# Reading a minibinder interface on KdsC, substitution by substitution

The target is the bacterial 3-deoxy-D-manno-octulosonate 8-phosphate phosphatase KdsC.

Target sequence: MARSSRIAASVAARARKVRLLLVDVDGVLTDGRIYLLSRPDGTALEMKAFSAYDGAGLKLARVAGLRTGLITGRESAATSRRARELDMEFVYQGIADKIVTFRKLVQRAGVEVSEIAYVGDDLPDLPILERVGLAIAVANAVPEVKRQAHYVTRATGGNGAVREVVELILKAQGKWANLLSKARA

Starting minibinder: MSEEFEIEGVRLIRDGNPYFKIDAESPETGRKYLYVDAEELSEEDLKRILRVLRANGMIVDEISEVKED

Predicted complex (target, then binder):
């Protein structure tokens, strides 16, 4: 409770309205590192490291009725598998211009921008962060993104930042204590 | 039926599936999951994967073959 009692009232009010959580991948769901292994046949294997803690948080978000999705500029099989494991509703990869895809997503989802939280780390995220009801920057975000954000996480991307955001939203909505009670039953 | 092996101190679980999930810990930032999308990984590929992850400070606990769905 100490952390939630220190959150500005305006951030809590915004978080209460959130129905859809959208996240960037590289630098948000991951720490931005991509592990590459060159094979003798000239192909390469690509790996990304996803936080188990973030994954557990995103599963709890789904249980609580919070819709989830991702928008990323990079195409990656690793991201596809992670998104499927987490049962994300909206998965957009290989996006040259995130704002164009975001507008289509909002229309498909049938939500208002005031009901969306977006988590970003870098300049391509700014057009979305300028529009959403709850703009969030991860601790490792560039200064321009942090200045646009309503909330900056304490955790860095790939290291619990998305879990922190889920907890913020669910606590503001009064849903966190109930989830803990069900887990103990 | 799955089969359990060991390679360079890491459990390898093979189910005949074409995709791999790696369960690892970063001592400072916690448990990580990594995914490798390859139909076949040789023993040498697996050793090189382990070297890369360990060089980046990860403690690899398990590599398992996982189904698409």
């Amino acid at each position: 409770m100490a952390r939630s009692s220190r959150i500005a009232a305006s951030v809590a009010a915004r978080a209460r309205k959130v129905r859809l959580l959208l996240v960037d991948v590289d630098g948000v769901l991951t720490d931005g590192r991509i592990y590459l292994l060159s094979r003798p046949d000239g192909t390469a294997l690509e790996m990304k490291a996803f936080s188990a803690y973030d994954g557990a948080g995103l599963k709890l978000a789904r249980v609580a009725g919070l819709r989830t999705g991702l928008i990323t500029g990079r195409e990656s099989a690793a991201t596809s598998r992670r998104a499927r494991e987490l049962d994300m509703e909206f998965v957009y990869q290989g996006i040259a211009d995130k704002i164009v895809t975001f507008r289509k997503l909002v229309q498909r989802a049938g939500v208002e921008v005031s009901e969306i939280a977006y988590v970003g780390d870098d300049l391509p995220d700014l057009p979305i962060l300028e529009r959403v009801g709850l703009a969030i920057a991860v601790a490792n975000a560039v200064p321009e993104v942090k200045r646009q954000a309503h909330y900056v996480t304490r955790a860095t991307g790939g290291n619990g930042a998305v879990r922190e955001v889920v907890e913020l939203i669910l606590k503001a909505q009064g849903k966190w204590a109930n989830l803990l009670s069900k887990a103990r039953a | 039926m799955s089969e359990e092996f060991e390679i360079e101190g890491v459990r390898l679980i093979r189910d005949g599936n074409p995709y791999f999930k790696i369960d690892a810990e970063s001592p400072e930032t916690g448990r990580k999951y990594l995914y490798v999308d390859a139909e076949e990984l040789s023993e040498e590929d697996l050793k090189r994967i382990l070297r890369v992850l360990r060089a980046n400070g990860m403690i690899v606990d398990e590599i398992s073959e996982v189904k698409e769905d």

Every structure and outcome here comes from computer predictions of the interface, with nothing measured in the lab.

## The binder's tail, sheet and loops

What does D69N do at the very end of the binder?

Prediction: Computed binding is essentially unchanged. The binder's Asp69 has no lasting contact with the target, and the neutral asparagine only grazes target Arg84, so this charge seems to matter little. The starting sequence remains the working design, on which the next trial is built.

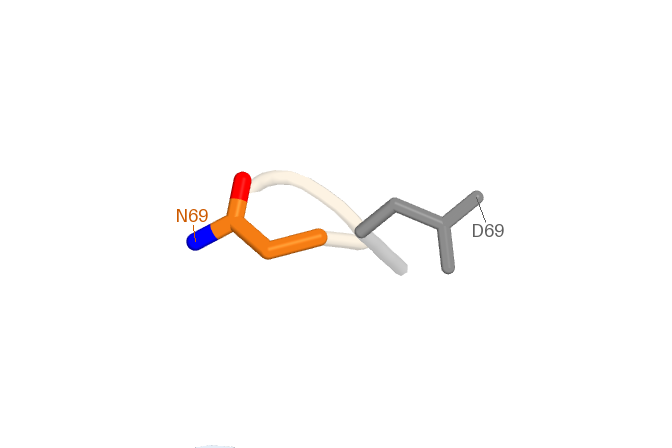
D69N, with no target residue near enough to draw; close-ups show the old side chain in gray, the new in orange and target residues in blue. Dashes in these pictures mark polar contacts in a single prediction; only those that persist from model to model count as bonds in the text.

What about Y19W, a larger aromatic ring on the binder's third strand?

Prediction: Modelled binding stays about level. Tyr19 rests against target Arg81, and tryptophan also reaches target Ala77 and Ala78. However, binder Asp37 loses its salt bridge to that arginine, which may cancel the gain. Tyr19 stays.

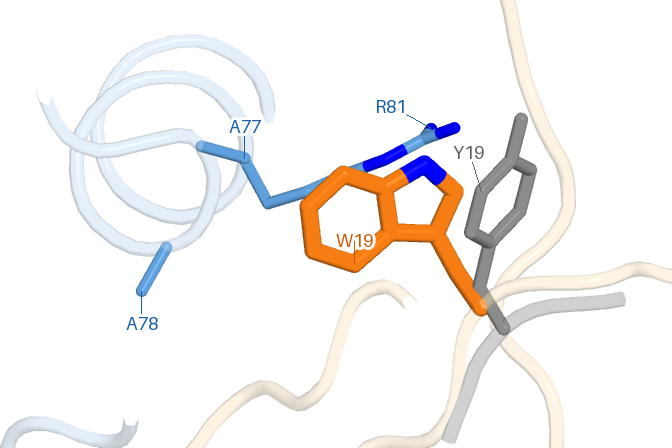
Y19W beside target Ala77, Ala78 and Arg81.

How does T29R/K32Q/E68A, spanning the fourth strand and the tail, fare?

Prediction: Predicted binding is stronger, and this becomes the working design. Binder Arg29 gives up threonine's hydrogen bond to target Asn159 but adds a salt bridge to target Asp31 and a hydrogen bond to target Tyr35, despite the like charge of target Arg33 nearby. Binder Gln32 loses lysine's hydrogen bonds to target Gly158 and Asn159, and Ala68 loses glutamate's salt bridges to target Arg81 and Arg84.

Meanwhile, the binder's own Tyr35 and Asp37 gain backbone hydrogen bonds with target Lys48 and Glu46, respectively. Longer strand pairing and the arginine's reach may outweigh the losses, though no single substitution can take the credit.

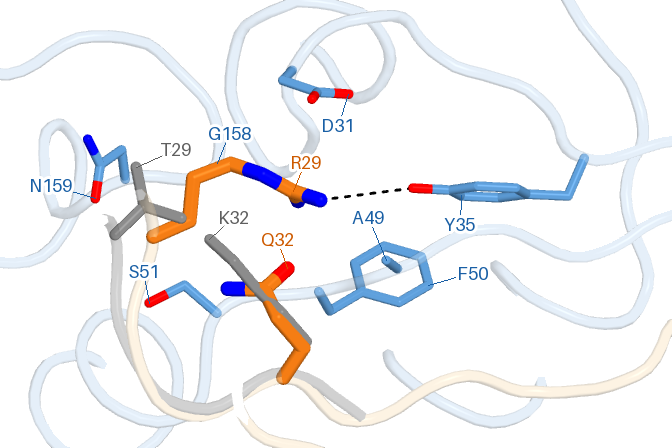
T29R and K32Q with target residues including Asp31, Tyr35, Gly158 and Asn159.

What happens with E39P, in the loop after the fourth strand?

Prediction: The modelled complex binds more strongly, so Pro39 joins the working design. Binder Glu39 only brushes target Arg39, and proline makes no steady contact. Among other shifts, nearby binder Asp37 gains a hydrogen bond to target Ser76. Proline restricts the backbone, so it may help by holding this loop in a useful shape.

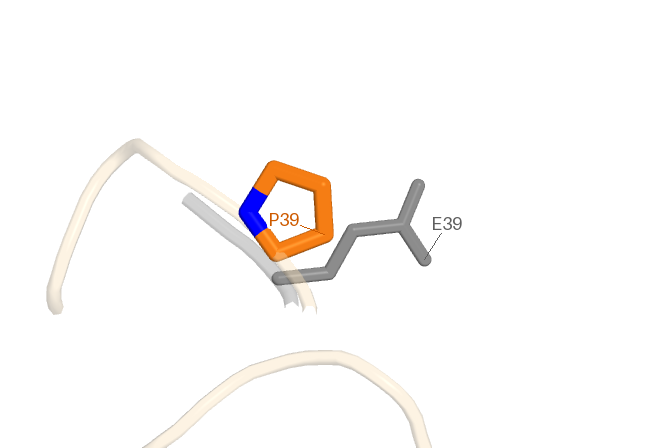
E39P, with no target residue close enough to show.

## The pairing strand and the helix beside it

Where does E28S/Y33S/R48Q take the design?

Prediction: Binding is expected to be weaker, and the working design stands. Binder Ser33 keeps the backbone hydrogen bond with target Phe50 but loses tyrosine's contact with target Ala52. On the binder's helix, Gln48 still touches target Leu37 but lacks arginine's hydrogen bond to the backbone of target Ser38. Either loss could matter, while binder position 28 is peripheral in both forms.

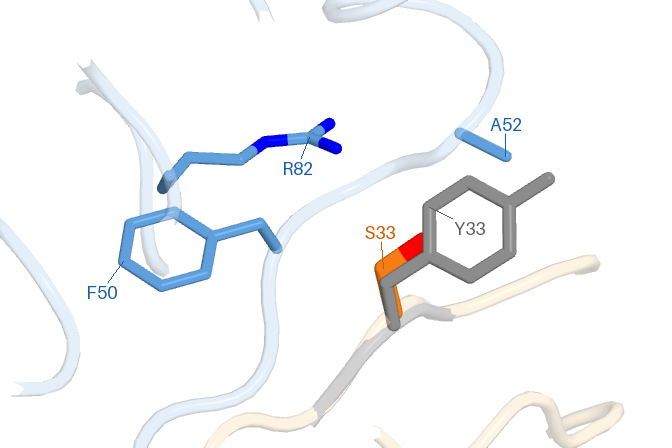
Y33S near target Phe50, Ala52 and Arg82.

What does L34K do in the middle of the fourth strand?

Prediction: Computed binding is much weaker, so Leu34 stays. The leucine nestles against target Tyr35, Lys48 and Ala49, whereas lysine retains only Ala49. The likely cost is lost nonpolar packing, together with a charge placed where water cannot easily surround it.

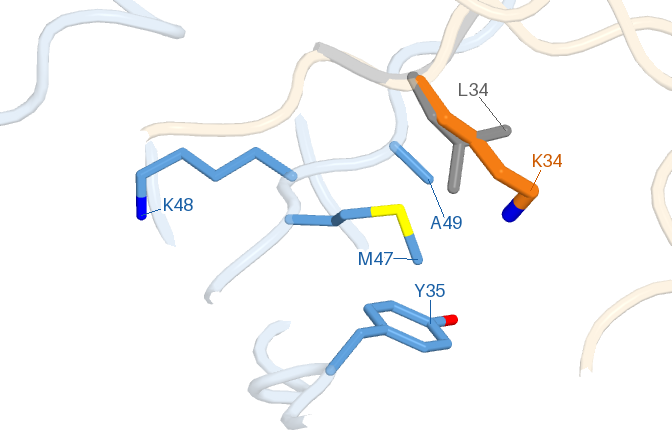
L34K among target Tyr35, Met47, Lys48 and Ala49.

How does R48K, one positive side chain for another on the helix, compare?

Prediction: It weakens predicted binding and is dropped. Lysine still lies against target Leu37, but the hydrogen bond to the target's Ser38 backbone disappears. Binder Asp37 also trades hydrogen bonds with target Ser76 and Ala78 for a salt bridge to target Arg81. Charge alone appears insufficient at binder position 48, where arginine's reach and hydrogen bond donors probably count.

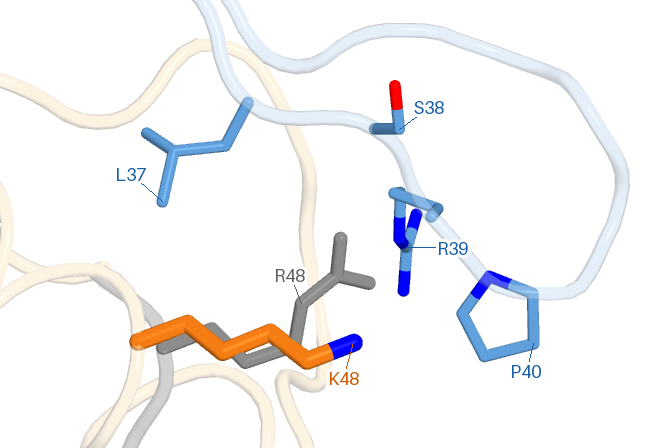
R48K alongside target Leu37, Ser38, Arg39 and Pro40.

What follows from V36I, which adds one carbon on the fourth strand?

Prediction: Modelled binding comes out weaker, and Val36 is kept. Both side chains sit against target Met47, so the contacts do not explain the difference.

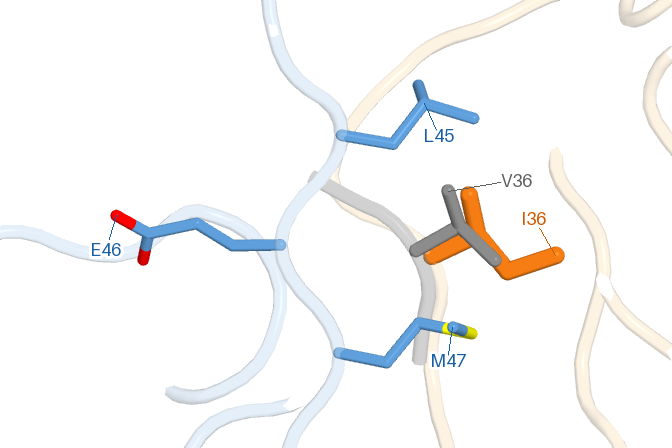
V36I next to target Leu45, Glu46 and Met47.

And L34D, which puts a short acidic side chain on that strand?

Prediction: Binding is predicted to be far weaker, and the substitution is discarded. The binder can no longer be placed reliably, so its new contacts are unknown. With both lysine and aspartate faring poorly, leucine's nonpolar fit against target Tyr35, Lys48 and Ala49 looks like the important feature.

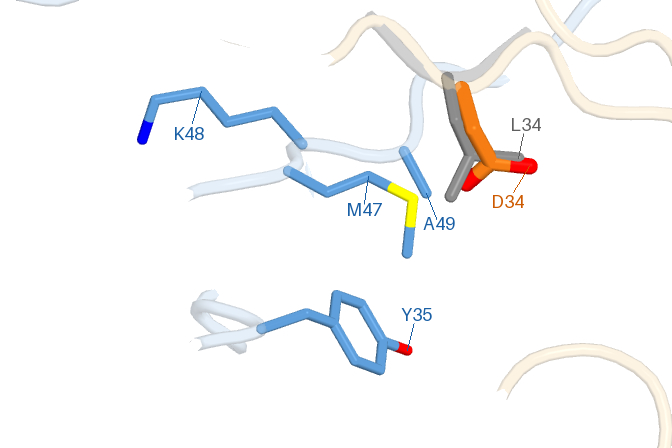
L34D with target Tyr35, Met47, Lys48 and Ala49.

What is the effect of shortening side chains with V36A/D37A/R48Q?

Prediction: The result is weaker computed binding, leaving the working design as it is. Binder Ala36 still meets target Met47 and adds Leu45. Binder Ala37, though, loses aspartate's hydrogen bonds to target Glu46, Ser76 and Ala78, and binder Gln48 again misses the target's Ser38 backbone. These polar losses are plausible causes, but their shares cannot be separated.

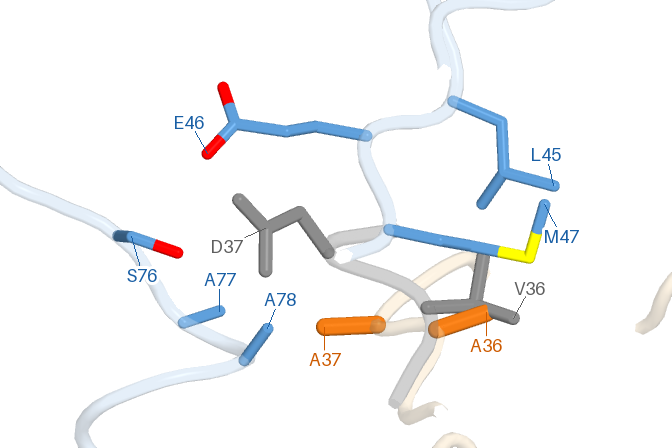
V36A and D37A with target Leu45 through Met47 and Ser76 through Ala78.

How does the design respond to R31Y/L34E/K67R?

Prediction: Expected binding is much weaker, and none of these is kept. No dependable binding arrangement emerges. In the working design, binder Arg31 pairs with the backbone of target Ala52, and binder Lys67 makes a backbone hydrogen bond to target Arg81. Another charge replacing binder Leu34 is the natural suspect, although this trial does not isolate it.

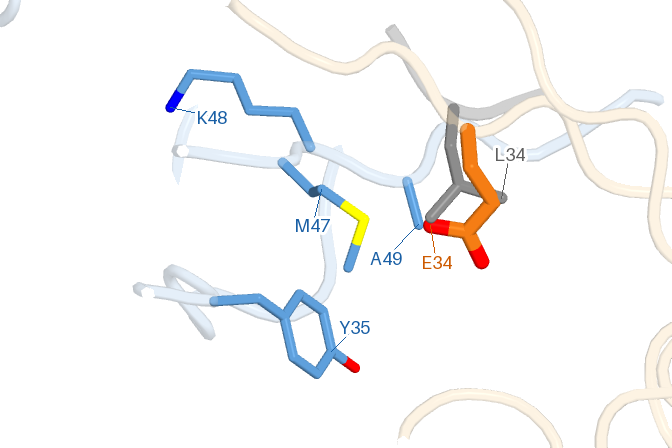
L34E amid target Tyr35, Met47, Lys48 and Ala49.

## The target's helix and flanking loops

What comes of Y35V/D45Y/D69E, spread across strand, helix and tail?

Prediction: Modelled binding weakens sharply, so the set is rejected. The complex is too uncertain to read new contacts from. Binder Tyr35 normally lies against target Phe50 and the helix bearing Ala78, Arg81 and Arg82, with a hydrogen bond to target Glu85. Valine probably cannot span that surface, and binder Tyr45 lacks the charge for aspartate's salt bridge to target Arg39.

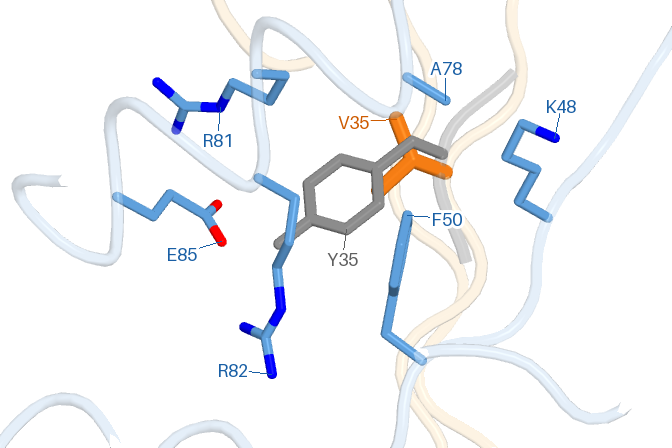
Y35V facing target Lys48, Phe50, Ala78, Arg81, Arg82 and Glu85.

What about K21P/R29N/Q32L, all within the binder's sheet?

Prediction: Far weaker predicted binding rules this combination out. The binder finds no trustworthy position on the target. The substitutions remove the charges that let binder Lys21 pair with target Glu85 and binder Arg29 with target Asp31, and replace the glutamine touching target Ala49. Proline within a strand may also disturb the fold.

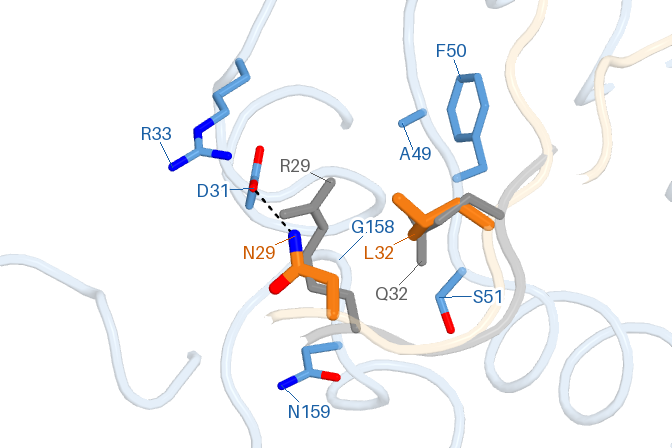
R29N and Q32L near target residues including Asp31, Arg33, Ala49 and Asn159.

How does R31D/Q32T/R48N play out?

Prediction: Computed binding is a great deal weaker, and the working design is retained. Binder Asp31 preserves the backbone bond to target Ala52 but loses arginine's packing there, while binder Thr32 still meets target Ala49. Binder Asn48 hardly reaches target Leu37 and loses the bond to target Ser38. Keeping the backbone pairing apparently cannot make up for thinner side-chain contact.

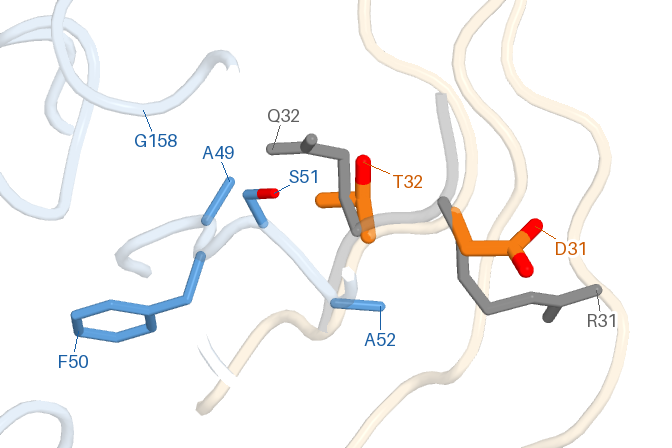
R31D and Q32T beside target Ala49 through Ala52 and Gly158.

What does Y19D/L34F/V66Q do across three binder strands?

Prediction: It makes modelled binding much weaker and is set aside. Binder Phe34 touches target Tyr35 and Ala49 but loses target Lys48. Binder Asp19 still contacts target Arg81, and position 66 gives up only glancing contacts. Shape may matter as well as hydrophobicity at binder position 34, though losing the Tyr19 ring could also contribute.

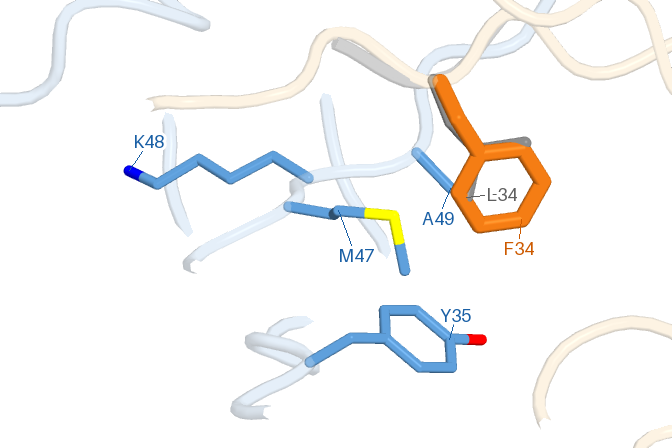
L34F against target Tyr35, Met47, Lys48 and Ala49.

## The binder's helix and C-terminal stretch

Where does D45E/M58F/K67P lead?

Prediction: Binding is predicted to be stronger, and all three enter the working design. Binder Glu45 maintains the salt bridge to target Arg39. Binder Phe58 keeps methionine's contact with target Tyr35 and extends to target Ala49, both also touched by binder Leu34. Pro67 gives up a backbone hydrogen bond to target Arg81. Fuller coverage of the nonpolar patch is a plausible explanation, but M58F is not tested alone.

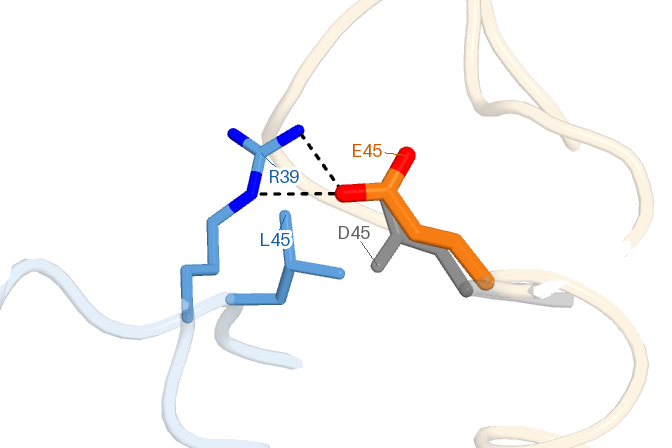
D45E with target Arg39 and Leu45.

What happens when S64T adds a methyl group on the fifth strand?

Prediction: Computed binding becomes far weaker, so Ser64 stays. Neither residue holds a contact with the target, yet binder Asp37 loses its backbone pairing with target Glu46. An indirect shift is possible, but local contacts do not explain so large an effect.

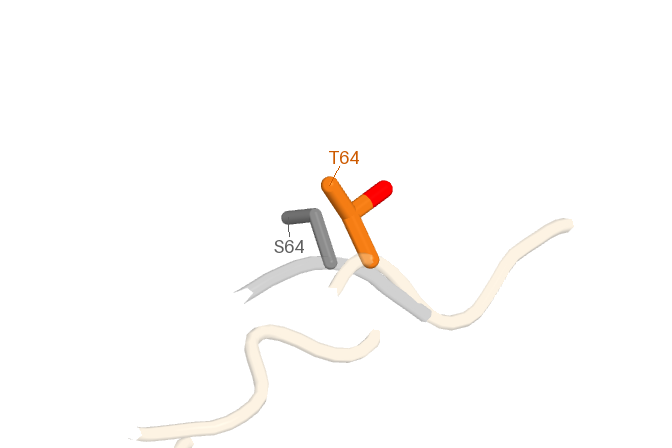
S64T, with no target residue within drawing distance.

How does R29Y/R48V/P67Q compare?

Prediction: Much weaker binding is expected, and the working design carries on unchanged. Binder Tyr29 touches target Asn159 but loses the salt bridge to target Asp31 and the hydrogen bond to target Tyr35. Binder Val48 meets target Leu37 without bonding to Ser38. Binder Gln67 restores a backbone bond to target Arg81, apparently too little to compensate.

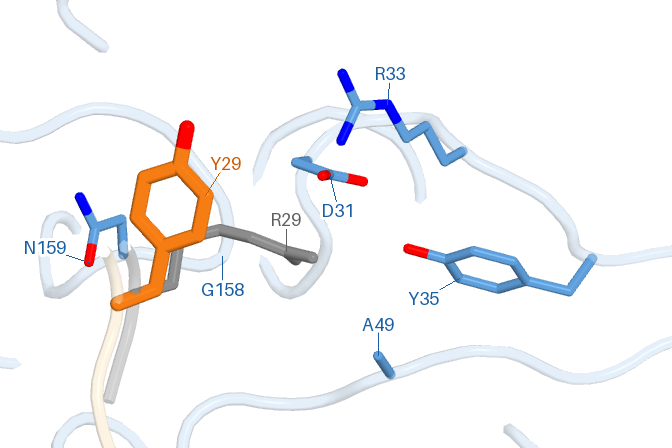
R29Y near target residues including Asp31, Arg33, Tyr35 and Asn159.

## The whole interface

The best design carries T29R/K32Q/E39P/D45E/M58F/K67P/E68A, and its predicted binding is far stronger than that of the starting minibinder.

Final sequence: MSEEFEIEGVRLIRDGNPYFKIDAESPERGRQYLYVDAPELSEEELKRILRVLRANGFIVDEISEVPAD

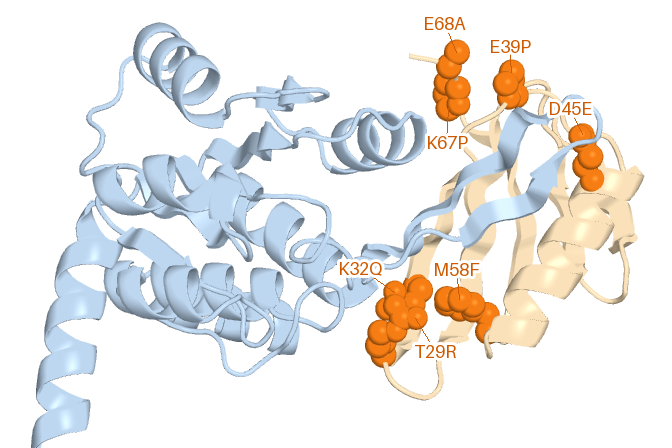
The final complex, with the target in pale blue, the binder in pale orange and side chains that differ from the start as orange spheres.

The predictions favor a binder whose backbone at positions 31, 33 and 37 pairs with target Ala52, Phe50 and Glu46. Along that stretch, they favor leucine at binder position 34 against target Tyr35 and Ala49, and valine at 36 against target Met47. Tyrosines at binder positions 33 and 35 and aspartate at 37 also look worth keeping, though that evidence comes from combined substitutions.

Around this core, the models prefer arginine at binder position 48 to reach the target's Ser38 backbone, and proline in the binder's loop at 39. The favored combinations also supply binder Arg29 for target Asp31, Lys21 for target Glu85, an acid at 45 for target Arg39, and Phe58 beside the nonpolar patch.

The predictions argue against a charge at binder position 34, replacing Arg48 even with lysine, and assuming that small substitutions such as V36I or S64T are harmless.